# Side-chain changes in a minibinder against a GCN5-related N-acetyltransferase

A glutamate stood at the middle of the modelled site on the target, a GCN5-related N-acetyltransferase from Eggerthellaceae. It projected from an alanine-rich helix, just ahead of a loop with exposed backbone. The starting design, a 79-residue minibinder, covered this surface with its second and third helices.

Target sequence: MTCDPSTPTIREATQQDAAAIARLAEDAGMGTLTPRGTSYVALDGDRIVGFIRIVEAEGDRYVSPIVVDPQARRLGVGRALMQDARTRYGALLFVARGPAVPFYTALGCEQVERERISPDLGEDCDTCPDFAACRPVPMIYR

Starting design: NPHSSEELRKAEEFVDAVIKEVEKRAKSPEERFWLITQVIVVYEDFKSGKASKERLVWALIRILNHVKGKPPSFYKYLN

Backbone model:
Amino acid sequence: MTCDPSTPTIREATQQDAAAIARLAEDAGMGTLTPRGTSYVALDGDRIVGFIRIVEAEGDRYVSPIVVDPQARRLGVGRALMQDARTRYGALLFVARGPAVPFYTALGCEQVERERISPDLGEDCDTCPDFAACRPVPMIYR
Amino acid sequence: NPHSSEELRKAEEFVDAVIKEVEKRAKSPEERFWLITQVIVVYEDFKSGKASKERLVWALIRILNHVKGKPPSFYKYLN
């Protein structure tokens, strides 16, 4: 049982969170987010500092996406969101941006073959006109 | 505001057309609210110069594709 007060609070998103989620996603260069799956927000006090969306495809569970406010990266928000989701859902598949691979590797995630990833979930970076360096790496958090 | 009045009018016309398609075609009130919220966020960023014209057009077309709406013919001329 953990009582670490420095851990961000995580709760399921409500409709009132939509503007904050949309802002985080747009700032991160994400494509359109549909009301698919279940989203969870990480809070620092009253402020939403990140979110994760879990979607199901073909019997597997996916992180699609996870977004952390760059100003809150030192608070362990990405780790907390991933660990909370792993606890709720079991193994999680996802496609990491290349620069984030060291973070996920340190968390204990492993690279998997591209074929493990459903076609529904993998292509947003390939079509975006803005200059995000997105070298996709399929991964699993077992 | 880095845009001319004409650019802003054209962009607003496109945004309004997308909102109209979302209102017509979204499958639920939740979907409608979520998609319109995204339109508002990207349009505000375009107005402030934080998002390019190309980013605005791309985001709006993706929303239209999701609801299977048709883009207005003038969207390619937003400069």

All structures and outcomes came from computational prediction, and none was measured in an experiment. Each design was made by changing the binder that was then the running best, and was compared with it.

## Arginine 55 to glutamate

Changing arginine 55 to glutamate had a large negative predicted effect. From the binder's third helix, the arginine had formed salt bridges with target Glu26 and Asp130 and a hydrogen bond to the backbone of Met30. The variant could not be placed reliably, plausibly because a negative charge now faced two acidic residues.

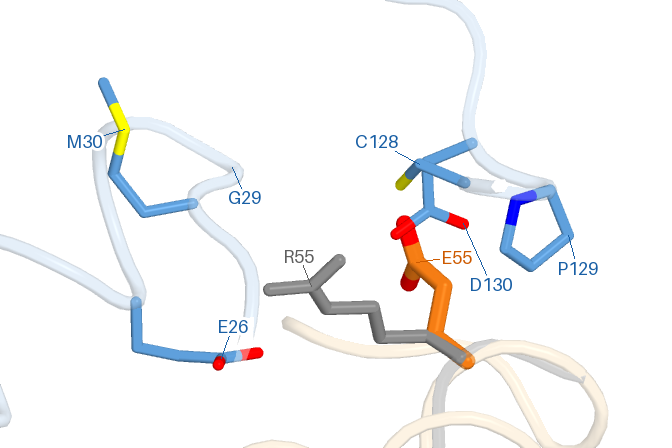
Arginine 55 to glutamate, overlaid on the earlier pose near target Glu26, Met30 and Asp130, with the old side chain gray, the new one orange and target residues blue. Here and below, any dashes link polar atoms that lie close in one sampled model; a bond that most other predictions lack is treated as absent in the text.

## Glutamine 38 to serine

The calculation strongly disfavored glutamine 38 to serine. This second-helix glutamine had rested against target Leu33 and hydrogen-bonded to its backbone. Serine was probably too short to reach, and no dependable arrangement of the complex emerged.

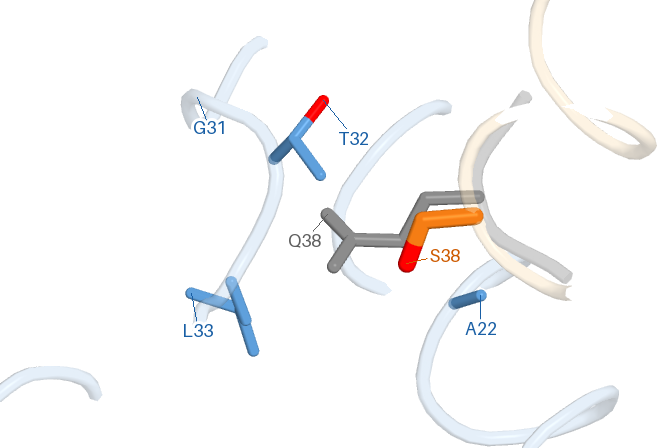
Glutamine 38 to serine, with target Ala22, Gly31, Thr32 and Leu33.

## Glutamine 38 to arginine

Glutamine 38 to arginine was also expected to hurt greatly. Again the binder's placement was uncertain. Arginine has ample reach but adds bulk and charge, so the two variants suggested that the backbone of target Leu33 suited a neutral amide of intermediate length.

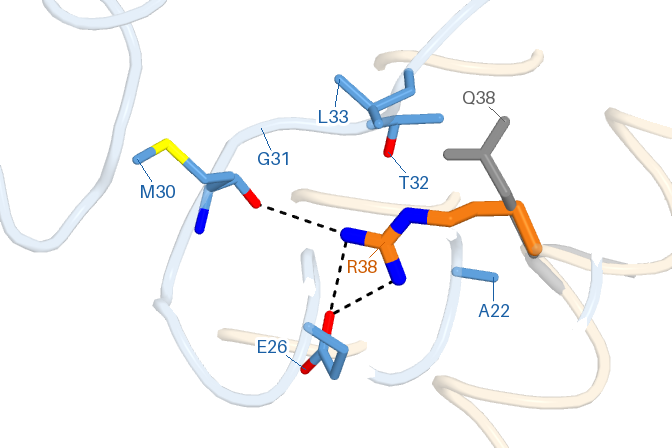
Glutamine 38 to arginine, with target Ala22, Glu26 and Met30 through Leu33.

## Alanine 59 to lysine and lysine 76 to glutamate

Together, alanine 59 to lysine and lysine 76 to glutamate had a positive predicted effect, and both entered the running best. The third-helix alanine had only grazed target Thr32, whereas the lysine formed a salt bridge with Glu26, hydrogen-bonded to the Met30 backbone and touched Gly31. Binder position 76, in the terminal loop, made no consistent contact before or after. The new charge pair was the likelier cause, although neither change was tested alone.

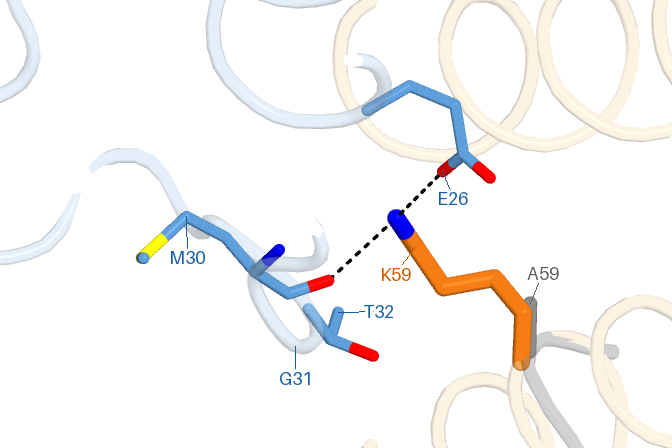
Alanine 59 to lysine, with target Glu26, Met30, Gly31 and Thr32.

## Arginine 62 to glutamine

Arginine 62 to glutamine was favored by the calculation and carried forward. This third-helix position gave up a salt bridge with target Asp124 and instead lay against Gly31 and Thr32, hydrogen-bonding to both the backbone and side chain of Thr32. A close polar fit to the loop was apparently worth more than the charge pair.

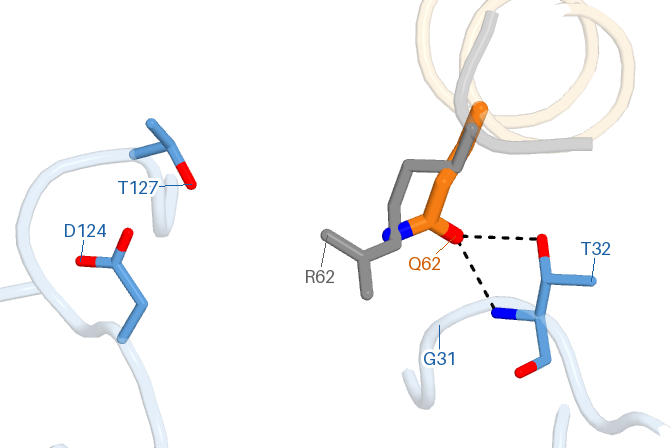
Arginine 62 to glutamine, with target Gly31, Thr32, Asp124 and Thr127.

## Phenylalanine 33 to arginine and lysine 59 to glutamine

Combining phenylalanine 33 to arginine with lysine 59 to glutamine had a strongly negative predicted effect. The second-helix phenylalanine had covered target Gln15 and Ala18, and the lysine had paired with target Glu26. Losing either the ring or the lysine's charge could have mattered, but the variant gave no trustworthy pose and the two effects could not be separated.

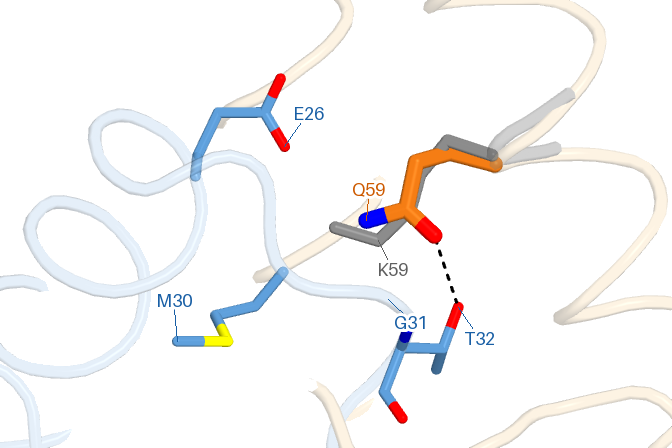
Lysine 59 to glutamine, with target Glu26, Met30, Gly31 and Thr32.

## Threonine 37 to arginine and arginine 55 to leucine

Threonine 37 to arginine with arginine 55 to leucine was heavily disfavored. The first change put a long, charged side chain where the second helix had met target Ala19. The second removed the group that bonded to target Glu26 and Met30. Either might explain why the binder found no reliable position.

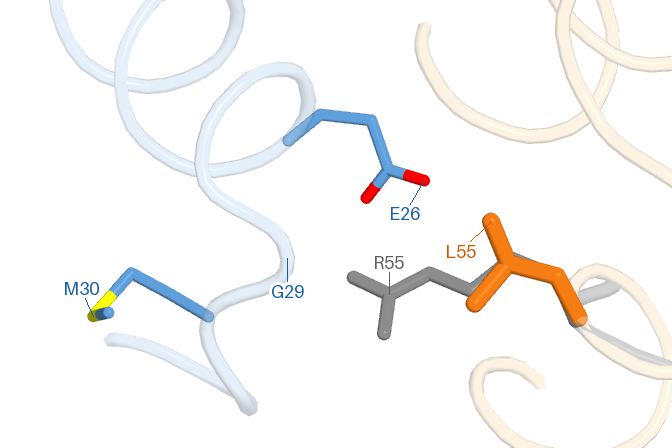
Arginine 55 to leucine, overlaid on the earlier pose near target Glu26, Gly29 and Met30.

## Valine 15 to alanine

The predicted effect of valine 15 to alanine was neutral, and the change was not kept. Neither residue at this first-helix position had a stable contact with the target. The pose shifted and binder Phe74 reached target Val95, Gly122 and Cys125, without evident benefit.

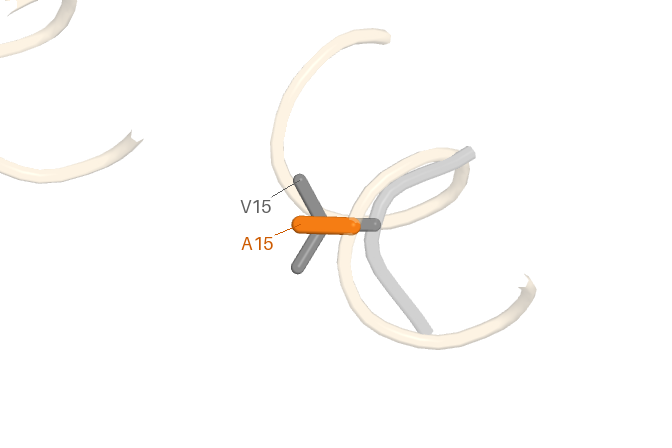
Valine 15 to alanine, with no target residue near enough to draw.

## Tryptophan 34 to aspartate

Tryptophan 34 to aspartate was expected to hurt severely. From the second helix, the tryptophan had covered target Ala18 and Ile21, while the aspartate touched only Pro35. A short, charged side chain was probably a poor match for this nonpolar patch.

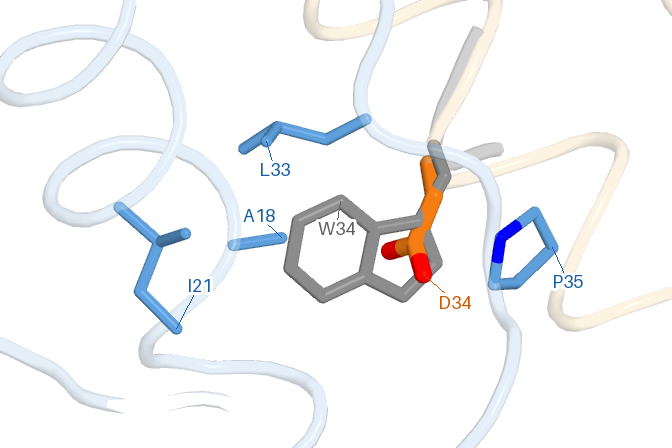
Tryptophan 34 to aspartate, with target Ala18, Ile21, Leu33 and Pro35.

## Phenylalanine 33 to methionine and tryptophan 34 to alanine

The calculation disfavored the pairing of phenylalanine 33 to methionine with tryptophan 34 to alanine. Neither new residue held a lasting contact, the binder shifted, and its Gln62 lost a hydrogen bond to target Thr32. Reduced coverage of the target helix was a likely cause, though each change's share was unknown.

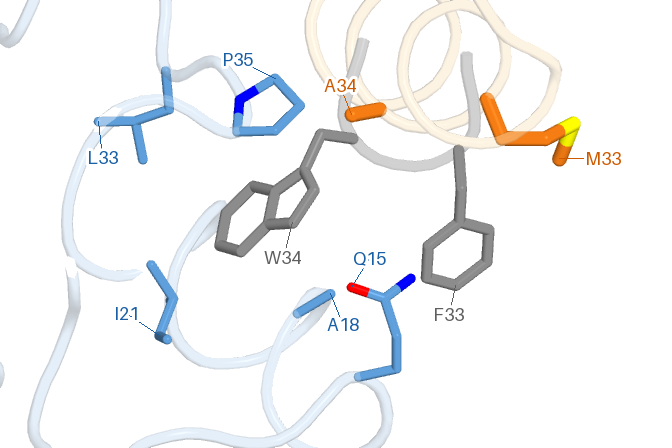
Phenylalanine 33 to methionine and tryptophan 34 to alanine, with target Gln15, Ala18, Ile21, Leu33 and Pro35.

## Tryptophan 34 to leucine and valine 42 to isoleucine

Tryptophan 34 to leucine with valine 42 to isoleucine was neither favored nor disfavored, and the running best stood. In a shifted pose, the leucine met target Leu33, Thr34 and Pro35 in place of Ala18 and Ile21. The isoleucine, also on the second helix, kept the valine's contact with target Glu26. A sizeable nonpolar residue thus seemed able to replace the tryptophan, at least in this combination.

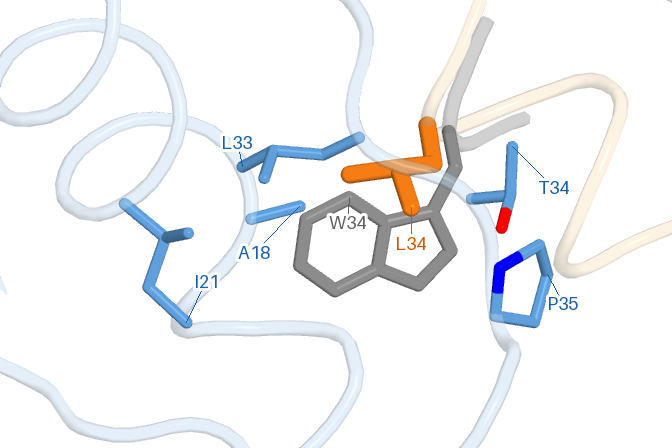
Tryptophan 34 to leucine, with target Ala18, Ile21 and Leu33 through Pro35.

## Phenylalanine 33 to tryptophan

Phenylalanine 33 to tryptophan had a negative predicted effect. The new ring kept the contact with target Gln15 but lost Ala18, suggesting that a double ring sat less well against this helix.

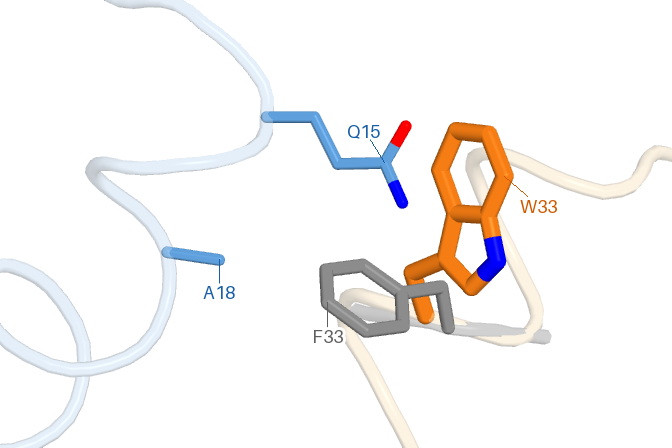
Phenylalanine 33 to tryptophan, with target Gln15 and Ala18.

## Arginine 55 to lysine

Arginine 55 to lysine was strongly disfavored. The salt bridge with target Glu26 survived, but the side chain left Gly29 and the Met30 backbone for Cys128 and Asp130. Binder Trp58 and Gln62 also lost contacts with the target loop. Charge alone was evidently insufficient, perhaps because arginine's branched tip could engage the glutamate and the backbone at once.

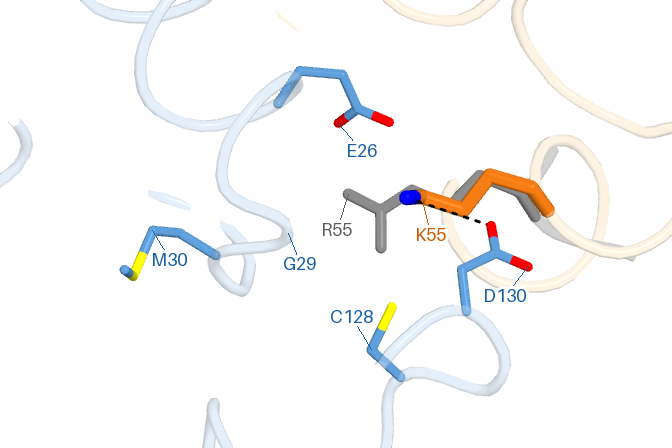
Arginine 55 to lysine, with target Glu26, Gly29, Met30, Cys128 and Asp130.

## Valine 42 to tyrosine

For valine 42 to tyrosine, the predicted effect was large and negative. The tyrosine still touched target Glu26, but the binder moved and its Arg55 lost both target Gly29 and the hydrogen bond to Met30. Binder Lys59 picked up a bond to that backbone without making up the loss. The ring probably crowded the site.

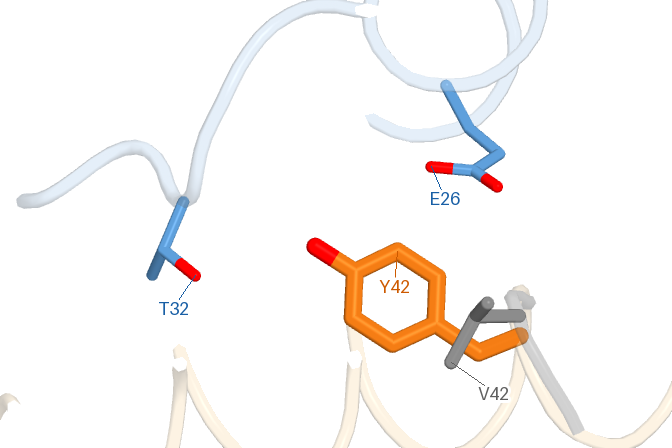
Valine 42 to tyrosine, with target Glu26 and Thr32.

## Tryptophan 34 to histidine and lysine 50 to histidine

Tryptophan 34 to histidine with lysine 50 to histidine was expected to hurt badly. The pose moved, and the smaller, more polar ring at position 34 only brushed target Ala18, Leu33 and Pro35. Position 50, in a binder loop, lost its salt bridge with target Asp27, along with a potentially repulsive approach to Arg23. Either change could have been responsible.

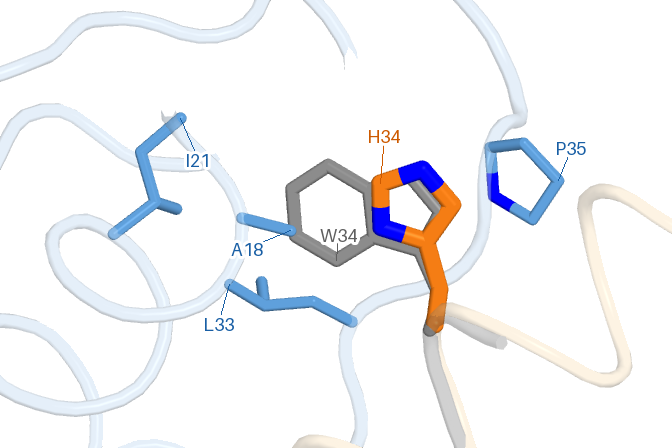
Tryptophan 34 to histidine, with target Ala18, Ile21, Leu33 and Pro35.

## Histidine 66 to isoleucine

Histidine 66 to isoleucine was expected to help, and this design became the running best. The third-helix histidine had touched only target Thr34, while the isoleucine met both Thr32 and Thr34, plausibly suiting their methyl groups. The pose also shifted, bringing binder Phe74 onto target Tyr62, Ser64 and Phe94, so part of the gain may have been indirect.

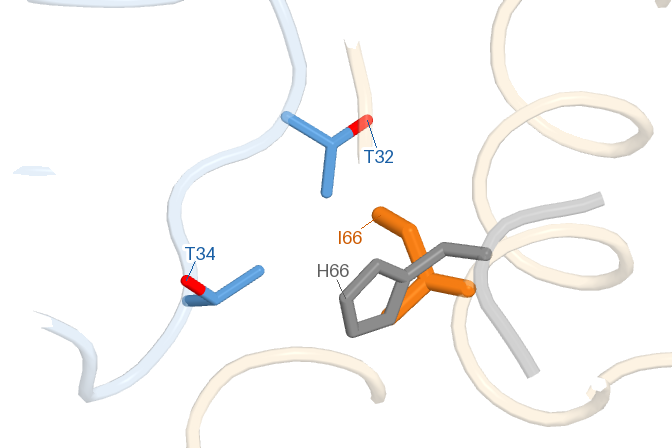
Histidine 66 to isoleucine, with target Thr32 and Thr34.

## Phenylalanine 74 to isoleucine

Phenylalanine 74 to isoleucine was disfavored by the calculation. In the binder's terminal loop, the phenylalanine had nestled among target Tyr62, Ser64, Phe94, Val95, Ile117 and Leu121, with a backbone hydrogen bond to Leu121. The isoleucine sustained none of this, and binder Tyr75 and Glu76 lost contacts too. The ring appeared to anchor this stretch in a largely nonpolar pocket.

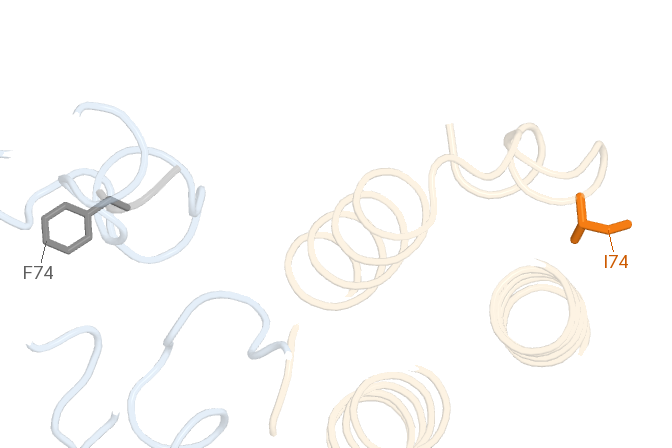
Phenylalanine 74 to isoleucine, with the old binder overlaid on the new pose and no target residue near enough to draw.

## Phenylalanine 33 to tyrosine

Phenylalanine 33 to tyrosine had a neutral predicted effect and was not adopted. Both residues lay against target Gln15 and Ala18, consistent with a single six-membered ring supplying the fit and the hydroxyl adding little.

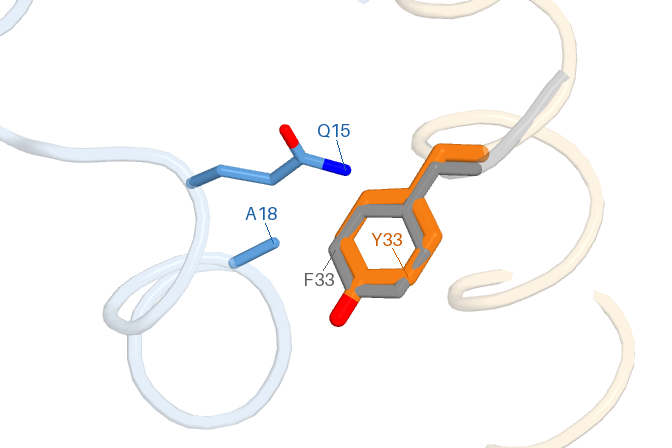
Phenylalanine 33 to tyrosine, with target Gln15 and Ala18.

## The final design

The best design overall carried alanine 59 to lysine, arginine 62 to glutamine, histidine 66 to isoleucine and lysine 76 to glutamate. The calculation strongly favored it over the start, and its interface was predicted with confidence.

Final design: NPHSSEELRKAEEFVDAVIKEVEKRAKSPEERFWLITQVIVVYEDFKSGKASKERLVWKLIQILNIVKGKPPSFYEYLN

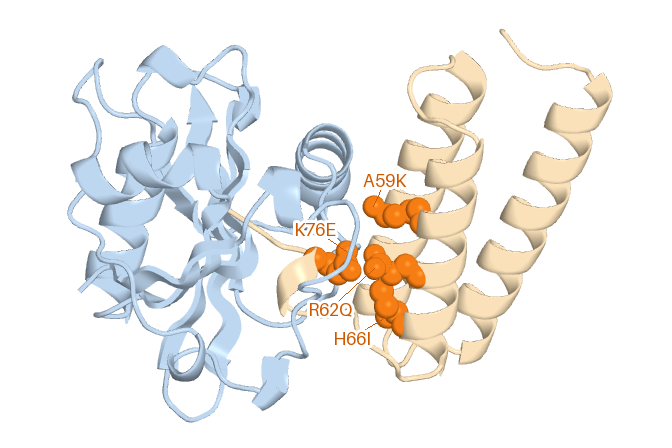
The whole final complex, with the target pale blue, the binder pale orange and the side chains that differ from the start as orange spheres.

## What the predictions favored

Around target Glu26, the predictions favored arginine at binder position 55, where it also reached the Met30 backbone and where even lysine fared far worse. Lysine at 59 supplied a second salt bridge, although its contribution was never isolated. Nearby, binder position 42 suited a compact residue such as valine, and tyrosine was strongly disfavored.

Along the target loop from Gly31 to Thr34, the preferred binder residues were glutamines at 38 and 62 for hydrogen bonding and isoleucine at 66 for nonpolar contact. Against the target helix, they were phenylalanine or tyrosine at 33 and a sizeable nonpolar residue at 34, either tryptophan or, alongside isoleucine at 42, leucine. Binder Phe74 extended the interface into the pocket beside target Phe94 and Val95.

The other single changes that the predictions advised against were serine or arginine at binder position 38, aspartate at 34, tryptophan at 33 and isoleucine at 74.